Client: How does a small helical binder grip a patch where exposed hydrocarbon lies among many acidic side chains? The target is a bacterial SnoaL-like domain-containing protein.

Target: MTTDEMSAITRLHAELEQNGEYEPLIATLVDEPIFEFHPPGGQLRGGDTLRRFYTRFLREFMPLVEETILIGEWATPDACVHEYQLRLRIDGQLENHQLMGSIYGSEDRIGGERLYGGERLMDLMLGEFKSELVPIEGRTQWAIE

Starting minibinder: SVAELMNIAADMVRNASSVTIEAVEAFKSRLEDAYDEAEEAGDERAKRILKILLASLEPLLSR

Predicted structure:
């Protein structure tokens, strides 16, 4: 992908998440994506796992999100980093969280993500899938040149 | 460019509550023309991306 394409697919992916559009959202991913979560420093791997993850994520996590504010974006032909402020509403209480995501491309689609945030945010995003995390392996290597 | 079309689709998805059916239909027609051009050029990469964009519009058309 070009830098502009990497930026654009990352933005489209984020909007589809926020609007709860499962099928086109899944279509932005490669067949066997890899998502890392930090904390706790594990990964979800593969198309079946990520489909189950996103089904729960759109049904249970995204409805908690009252507002998503894009703070920063940095893109190369290989990857796009998004920095967000998330405002969650849980049991009537507002919670402010910060999330940073590194989204990396694979040809014409998203190959995976590395997500960084607070432990509570990661627990809310993962839900039951926290127990399905496996040790990190098979990381995509990026040339920083 | 395909990047421009992707950004337009993202904007429509973001503004789903305010975008008109007429605007979505016009953009869909533009995507279909771009798909036909990509097919004639043998540009399989552009065809895959354009399919994703068309799929992204379907929820807006079925509201």
């Amino acid at each position: 992908m070009t830098t502009d394409e990497m930026s654009a697919i990352t933005r489209l992916h984020a909007e589809l998440e926020q609007n709860g559009e499962y099928e086109p959202l899944i279509a932005t991913l490669v067949d066997e994506p890899i998502f890392e979560f930090h904390p706790p420093g594990g990964q979800l791997r593969g198309g079946d796992t990520l489909r189950r993850f996103y089904t729960r994520f759109l049904r249970e996590f995204m409805p908690l999100v009252e507002e998503t504010i894009l703070i920063g974006e940095w893109a190369t032909p290989d990857a796009c980093v998004h920095e967000y402020q998330l405002r969650l509403r849980i049991d009537g209480q507002l919670e402010n969280h910060q999330l940073m995501g590194s989204i990396y491309g694979s040809e014409d689609r998203i190959g995976g993500e590395r997500l960084y945030g607070g432990e509570r945010l990661m627990d809310l995003m993962l839900g039951e899938f926290k127990s399905e995390l496996v040790p990190i392996e098979g990381r995509t290597q990026w040339a920083i040149e | 460019s395909v990047a421009e079309l992707m950004n337009i689709a993202a904007d429509m998805v973001r503004n789903a509550s305010s975008v008109t059916i007429e605007a979505v239909e016009a953009f869909k027609s533009r995507l279909e023309d771009a798909y036909d051009e990509a097919e004639e050029a043998g540009d399989e990469r552009a065809k895959r991306i354009l399919k994703i964009l068309l799929a992204s519009l379907e929820p807006l058309l079925s509201r």

Consultant: It has to cover the nonpolar surface while leaving charged groups paired or in water. All structures and outcomes here are computed, with no experiments behind them.

Client: Binder Ala10 rests on target Leu12. How would binding shift with Ala10Glu?

Consultant: It is predicted to hold steady. Glutamate adds target Arg11 and Glu15, but repulsion from the latter may cancel any gain. The starting design remains the current lead.

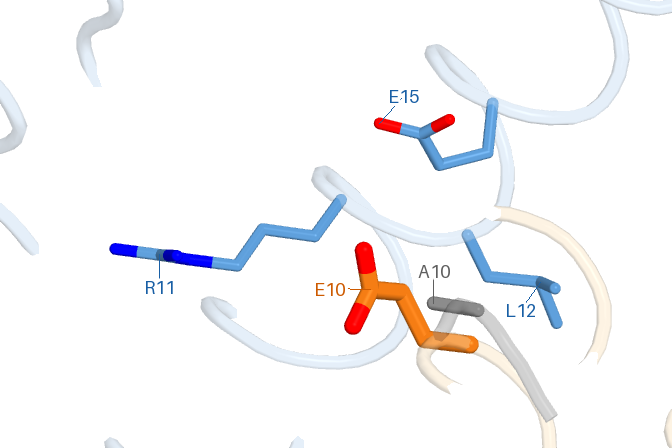
Ala10Glu beside target Arg11, Leu12 and Glu15, with the old side chain gray, the new one orange and target residues blue. In every panel, a dashed line is a polar contact in that particular model; the text counts only contacts that most of the models share.

Client: Binder Leu53 grazes that same Leu12. Is binding preserved, improved or reduced following Ala10Met/Leu53Trp?

Consultant: Reduced, in the prediction. Methionine adds target Arg11, and tryptophan meets target Ala8 and Leu12, but binder Ala3 loses its contacts. The combined bulk may displace helix 1.

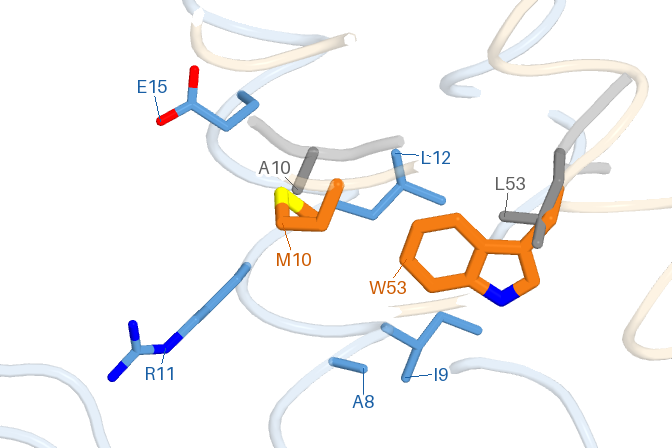
Ala10Met/Leu53Trp near target Ala8, Arg11 and Leu12.

Client: In helix 3, binder Ile52 lies against target Ala27 and Thr28. What is predicted for Ile52Tyr?

Consultant: Decline, and a large one. No reliable bound arrangement emerges, perhaps because the ring does not fit there.

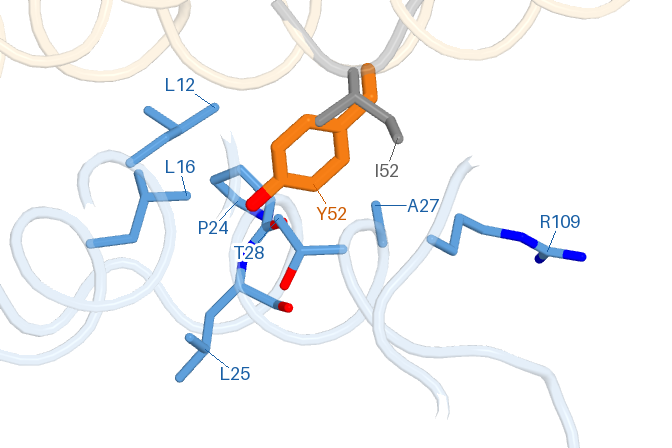
Ile52Tyr laid onto the earlier design's pose, near target Ala27, Thr28 and Arg109.

Client: Binder Arg14 forms a salt bridge with target Glu15. Is Arg14Lys predicted to improve on the current lead?

Consultant: Yes, greatly, and it becomes the current lead. Lysine touches Glu15 without the bridge, while binder Arg45 gains a hydrogen bond to the backbone of target Glu107 and binder Ile52 reaches target Arg109. The smaller side chain may let helix 3 settle better.

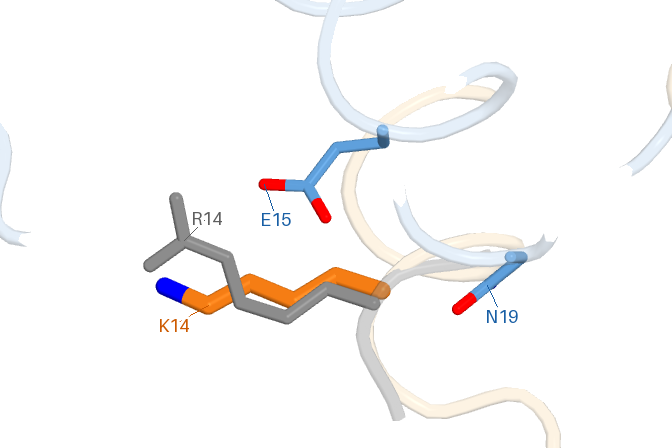
Arg14Lys beside target Glu15 and Asn19.

Client: Binder Ala3 touches target Asp4 and Glu5, and binder Val13 covers target Glu15, Leu16 and Asn19. What would Ala3Leu/Val13Ala do to binding?

Consultant: It is expected to weaken. Leucine keeps the same partners, while alanine retains Glu15 and a backbone hydrogen bond to Asn19 but leaves Leu16. Lost packing is a plausible cause, though neither mutation is isolated.

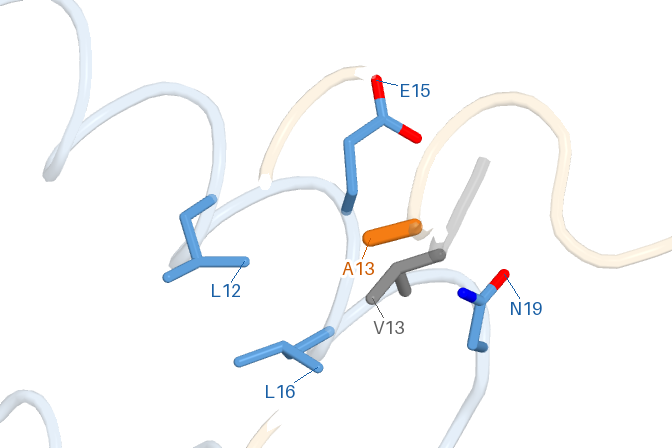
Val13Ala near target Glu15, Leu16 and Asn19.

Client: Binder Ala10 now touches target Arg11 and Leu12, and binder Arg48 pairs with target Glu107 and Asp108. Does Ala10Leu/Arg48Lys preserve, improve or reduce binding?

Consultant: Predicted binding is preserved, so the current lead stays. Leucine adds target Glu15, while lysine bridges only to Asp108 and sits near the target's positive Arg109. Gains and losses may balance.

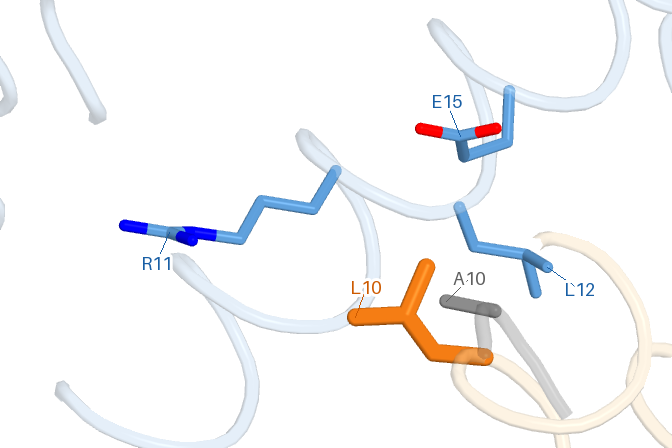
Ala10Leu against target Arg11, Leu12 and Glu15.

Client: Binder Asn7 sits on target Ala8, a turn from binder Ala10. A verdict on Asn7Thr/Ala10Ser?

Consultant: Unchanged, as modelled, and not kept. Threonine hardly reaches Ala8, which may offset serine's new hydrogen bond to the backbone of target Leu12.

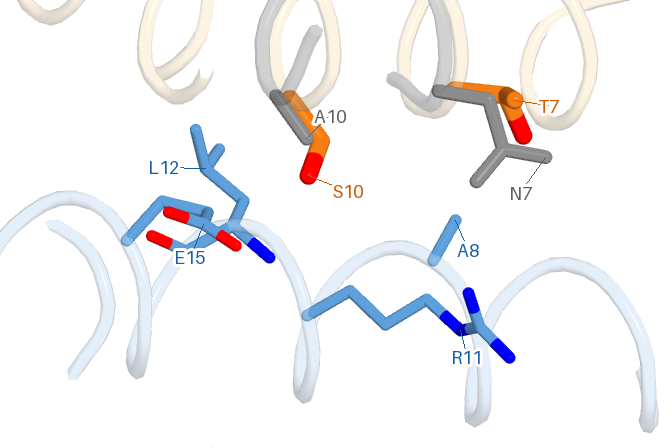
Asn7Thr/Ala10Ser near target Ala8, Arg11 and Leu12.

Client: Binder Met6 covers target Ala8 and Ile9, while Ser17, in a binder loop, has no lasting contact. Is Met6Leu/Ser17Lys a predicted improvement?

Consultant: Yes, and both mutations carry forward. Leucine stays on Ala8, binder Val2 gains target Glu5, and binder Ser56 gains target Leu12. Lysine finds no steady partner. Leucine may fit more snugly, or the added charge may suit the acidic target from a distance.

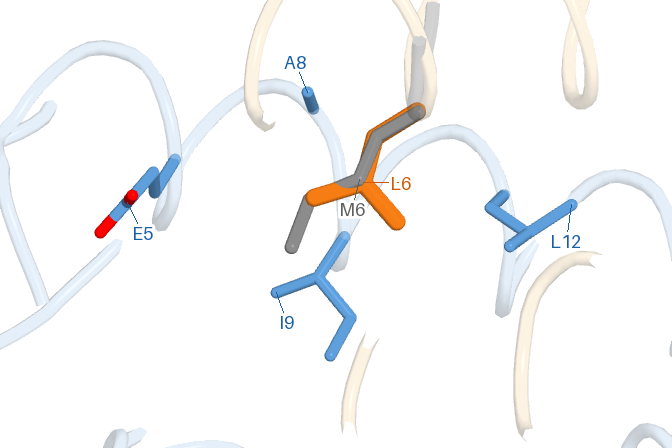
Met6Leu among target Glu5, Ala8, Ile9 and Leu12.

Client: Binder Arg45 links target Glu5 and the Glu107 backbone, and binder Ala10 still meets target Arg11 and Leu12. How would binding respond to Ala10Asn/Arg45Lys?

Consultant: It is predicted to weaken sharply. Asparagine keeps alanine's partners, and lysine keeps the Glu5 salt bridge but loses the backbone bond. Arginine's branched tip may be needed to hold both, although asparagine could share the blame.

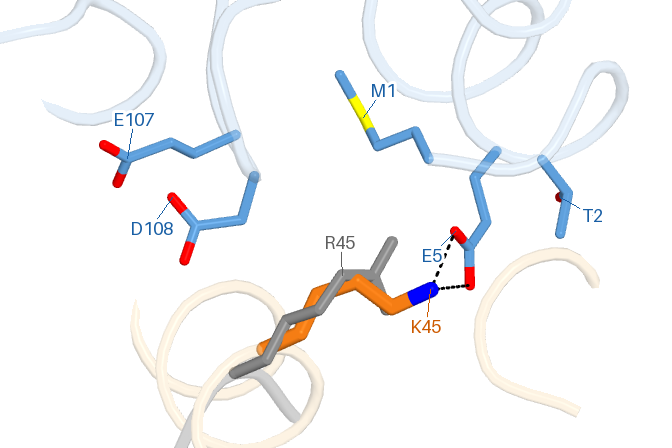
Arg45Lys near target Glu5, Glu107 and Asp108.

Client: Binder Val2 contacts target Glu5, and binder Ser56 contacts target Leu12. Is binding preserved, improved or reduced with Val2Leu/Ser56Ala?

Consultant: Improved, by prediction, making this the current lead. Leucine only brushes Glu5, and alanine stays on Leu12. Removing a hydroxyl beside hydrocarbon may help, and both new residues favor helices, so the credit cannot be divided.

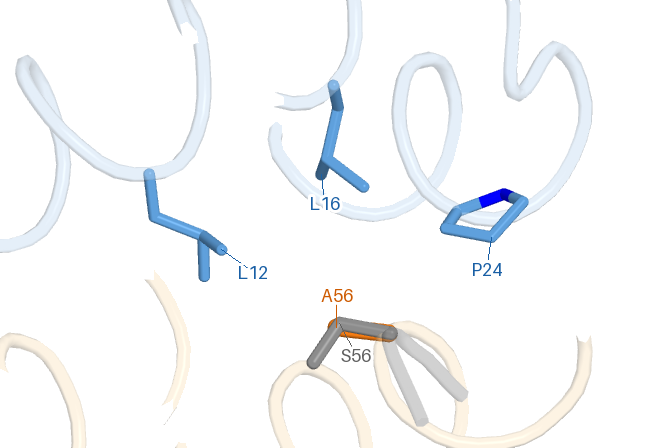
Ser56Ala near target Leu12, Leu16 and Pro24.

Client: Binder Pro59 leans on target Glu21 and Pro24. What is the predicted consequence of Pro59Lys, briefly?

Consultant: Decline. Lysine keeps both partners without forming a salt bridge, and binder Ala56 leaves target Leu12. Proline may help position this end of helix 3.

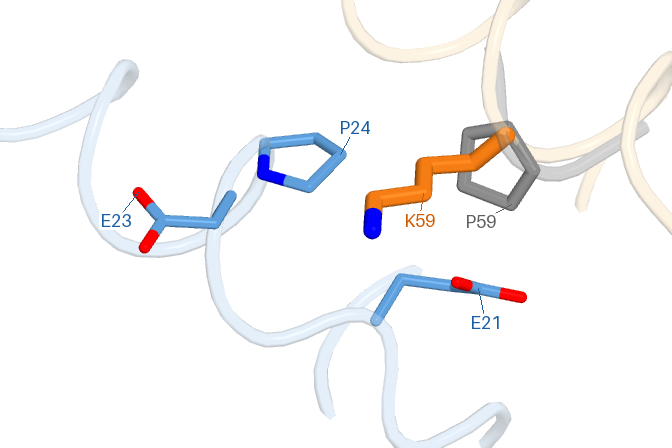
Pro59Lys beside target Glu21, Glu23 and Pro24.

Client: Binder Ala9 skims target Leu12, and binder Arg48 bridges to target Glu107 and Asp108. Is Ala9Phe/Arg48Met expected to beat the current lead?

Consultant: No, it is a long step backward, with no dependable placement on the target. Methionine cannot form those salt bridges, and phenylalanine may crowd the interface. Either could be responsible.

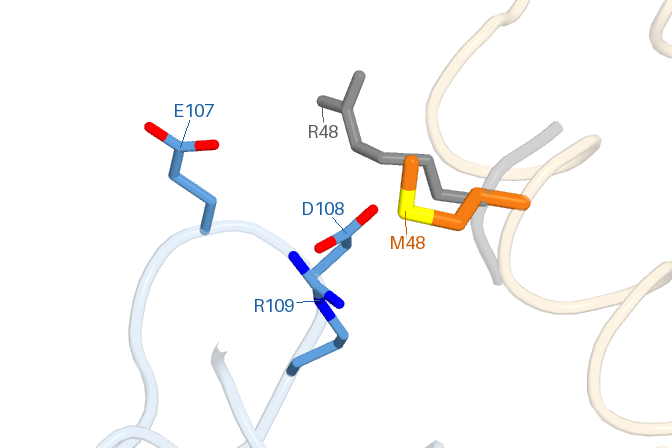
Arg48Met with target Glu107, Asp108 and Arg109.

Client: Binder Val13 still covers target Glu15, Leu16 and Asn19. How would binding move with Val13Tyr?

Consultant: Hardly at all in the prediction, so valine stays. Tyrosine trades Glu15 for target Glu21 while keeping Leu16 and Asn19, which suggests that a ring can supply equivalent packing.

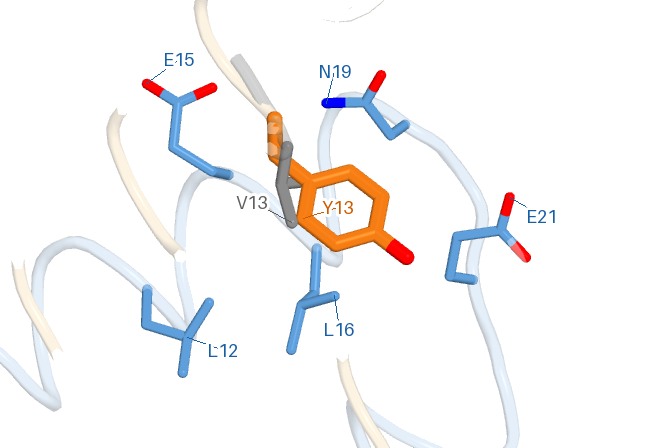
Val13Tyr near target Leu16, Asn19 and Glu21.

Client: Binder Leu53 just reaches target Leu12, and binder Leu54 has no steady target partner. Does Leu53Gly/Leu54Ile leave binding preserved, improved or reduced?

Consultant: Preserved, as computed, and the variant is set aside. Neither new residue holds a target contact, so these positions probably contribute little directly.

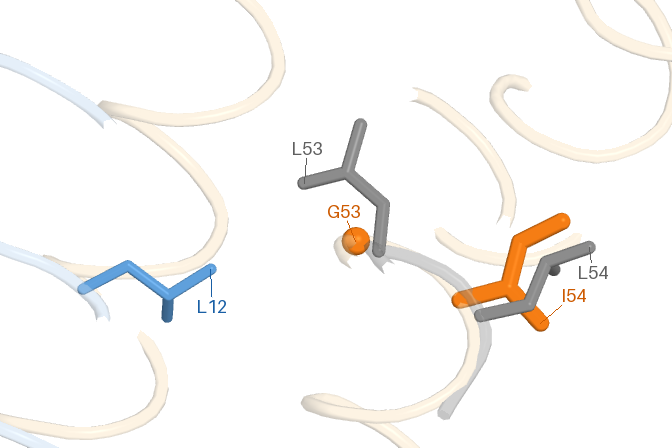
Leu53Gly/Leu54Ile with target Leu12.

Client: With binder Val13 over target Leu16 and binder Ala56 on target Leu12, how would you sum up Val13Arg/Ala56Leu?

Consultant: A steep predicted decline. The complex is too uncertain to read contacts from. Charge over Leu16 or crowding at Leu12 could explain it.

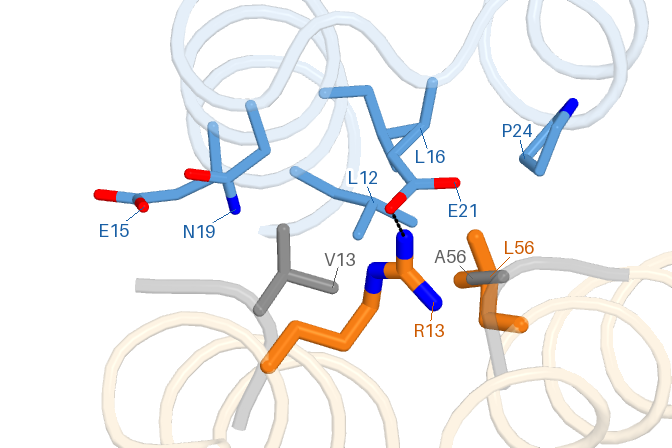
Val13Arg/Ala56Leu with target Leu12, Leu16, Asn19 and Pro24.

Client: Binder Val13 and Lys14 both touch target Glu15. Is Val13Ser/Lys14Tyr predicted to be an advance?

Consultant: No, a step backward. Tyrosine stays on Glu15, but serine keeps only the backbone bond to target Asn19. As with alanine at binder position 13, lost packing is the suspect, though again a second mutation is present.

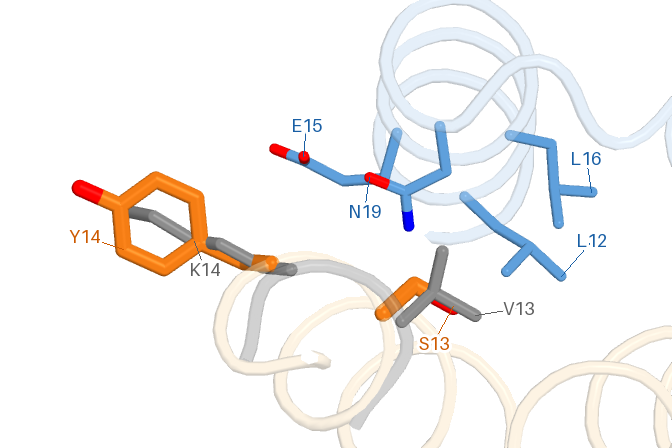
Val13Ser/Lys14Tyr near target Glu15, Leu16 and Asn19.

Client: In the current lead, binder Leu6 lies on target Ala8 and Ile9. How would binding shift with Leu6Lys?

Consultant: It is expected to weaken greatly. Lysine touches the same pair, while binder Ala56 loses target Leu12. Drawing a charge out of water onto this nonpolar spot is probably costly.

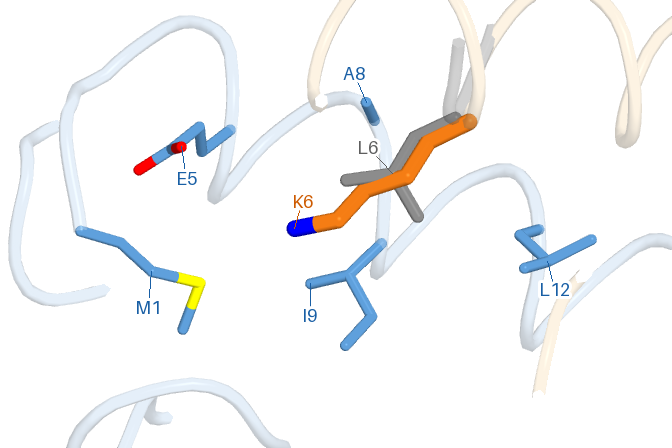
Leu6Lys among target Glu5, Ala8 and Ile9.

Client: At that same spot, is binding preserved, improved or reduced following Leu6Arg?

Consultant: Much reduced, according to the prediction. Arginine keeps target Ala8 and Ile9 and adds a hydrogen bond to the backbone of target Asp108, which apparently cannot repay the cost of burying its charge.

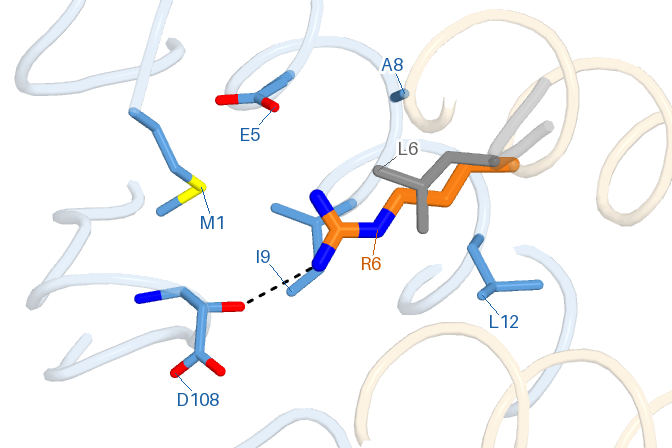
Leu6Arg near target Ala8, Ile9 and Asp108.

Client: Which design comes out best overall?

Consultant: The one carrying Val2Leu/Met6Leu/Arg14Lys/Ser17Lys/Ser56Ala. It has a confidently modelled interface and is predicted to bind far better than the start.

Final sequence: SLAELLNIAADMVKNAKSVTIEAVEAFKSRLEDAYDEAEEAGDERAKRILKILLAALEPLLSR

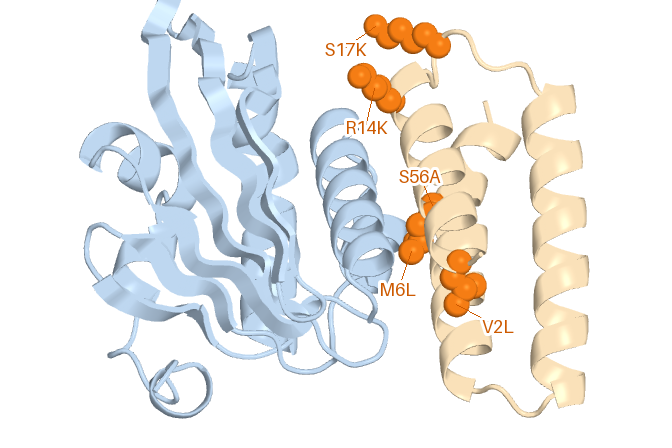
The final complex, with the target pale blue, the binder pale orange and side chains that differ from the start as orange spheres.

Client: What does this target want from a binder?

Consultant: The predictions favor uncharged packing in the middle, with positive residues at the acidic rim. On helix 1, that means binder Leu6 over target Ala8 and Ile9, and valine or tyrosine at binder position 13 to cover target Leu16. Lysine at binder position 14, beside target Glu15, is the only gain traced to a single mutation.

On helix 3, they favor binder Arg45 and Arg48 facing target Glu5, Glu107 and Asp108. Compact nonpolar residues complete the surface: binder Ile52 against target Thr28, binder Ala56 on target Leu12, and binder Pro59 by target Pro24. Binder position 10 accepts several side chains without evident benefit.

They argue against positive charge at binder position 6, tyrosine at 52 and lysine at 59. Less certainly, since those mutations come in pairs, they disfavor a tiny or positive residue at 13, added bulk at 9, 53 or 56, replacing Arg45, and removing the charge at 48.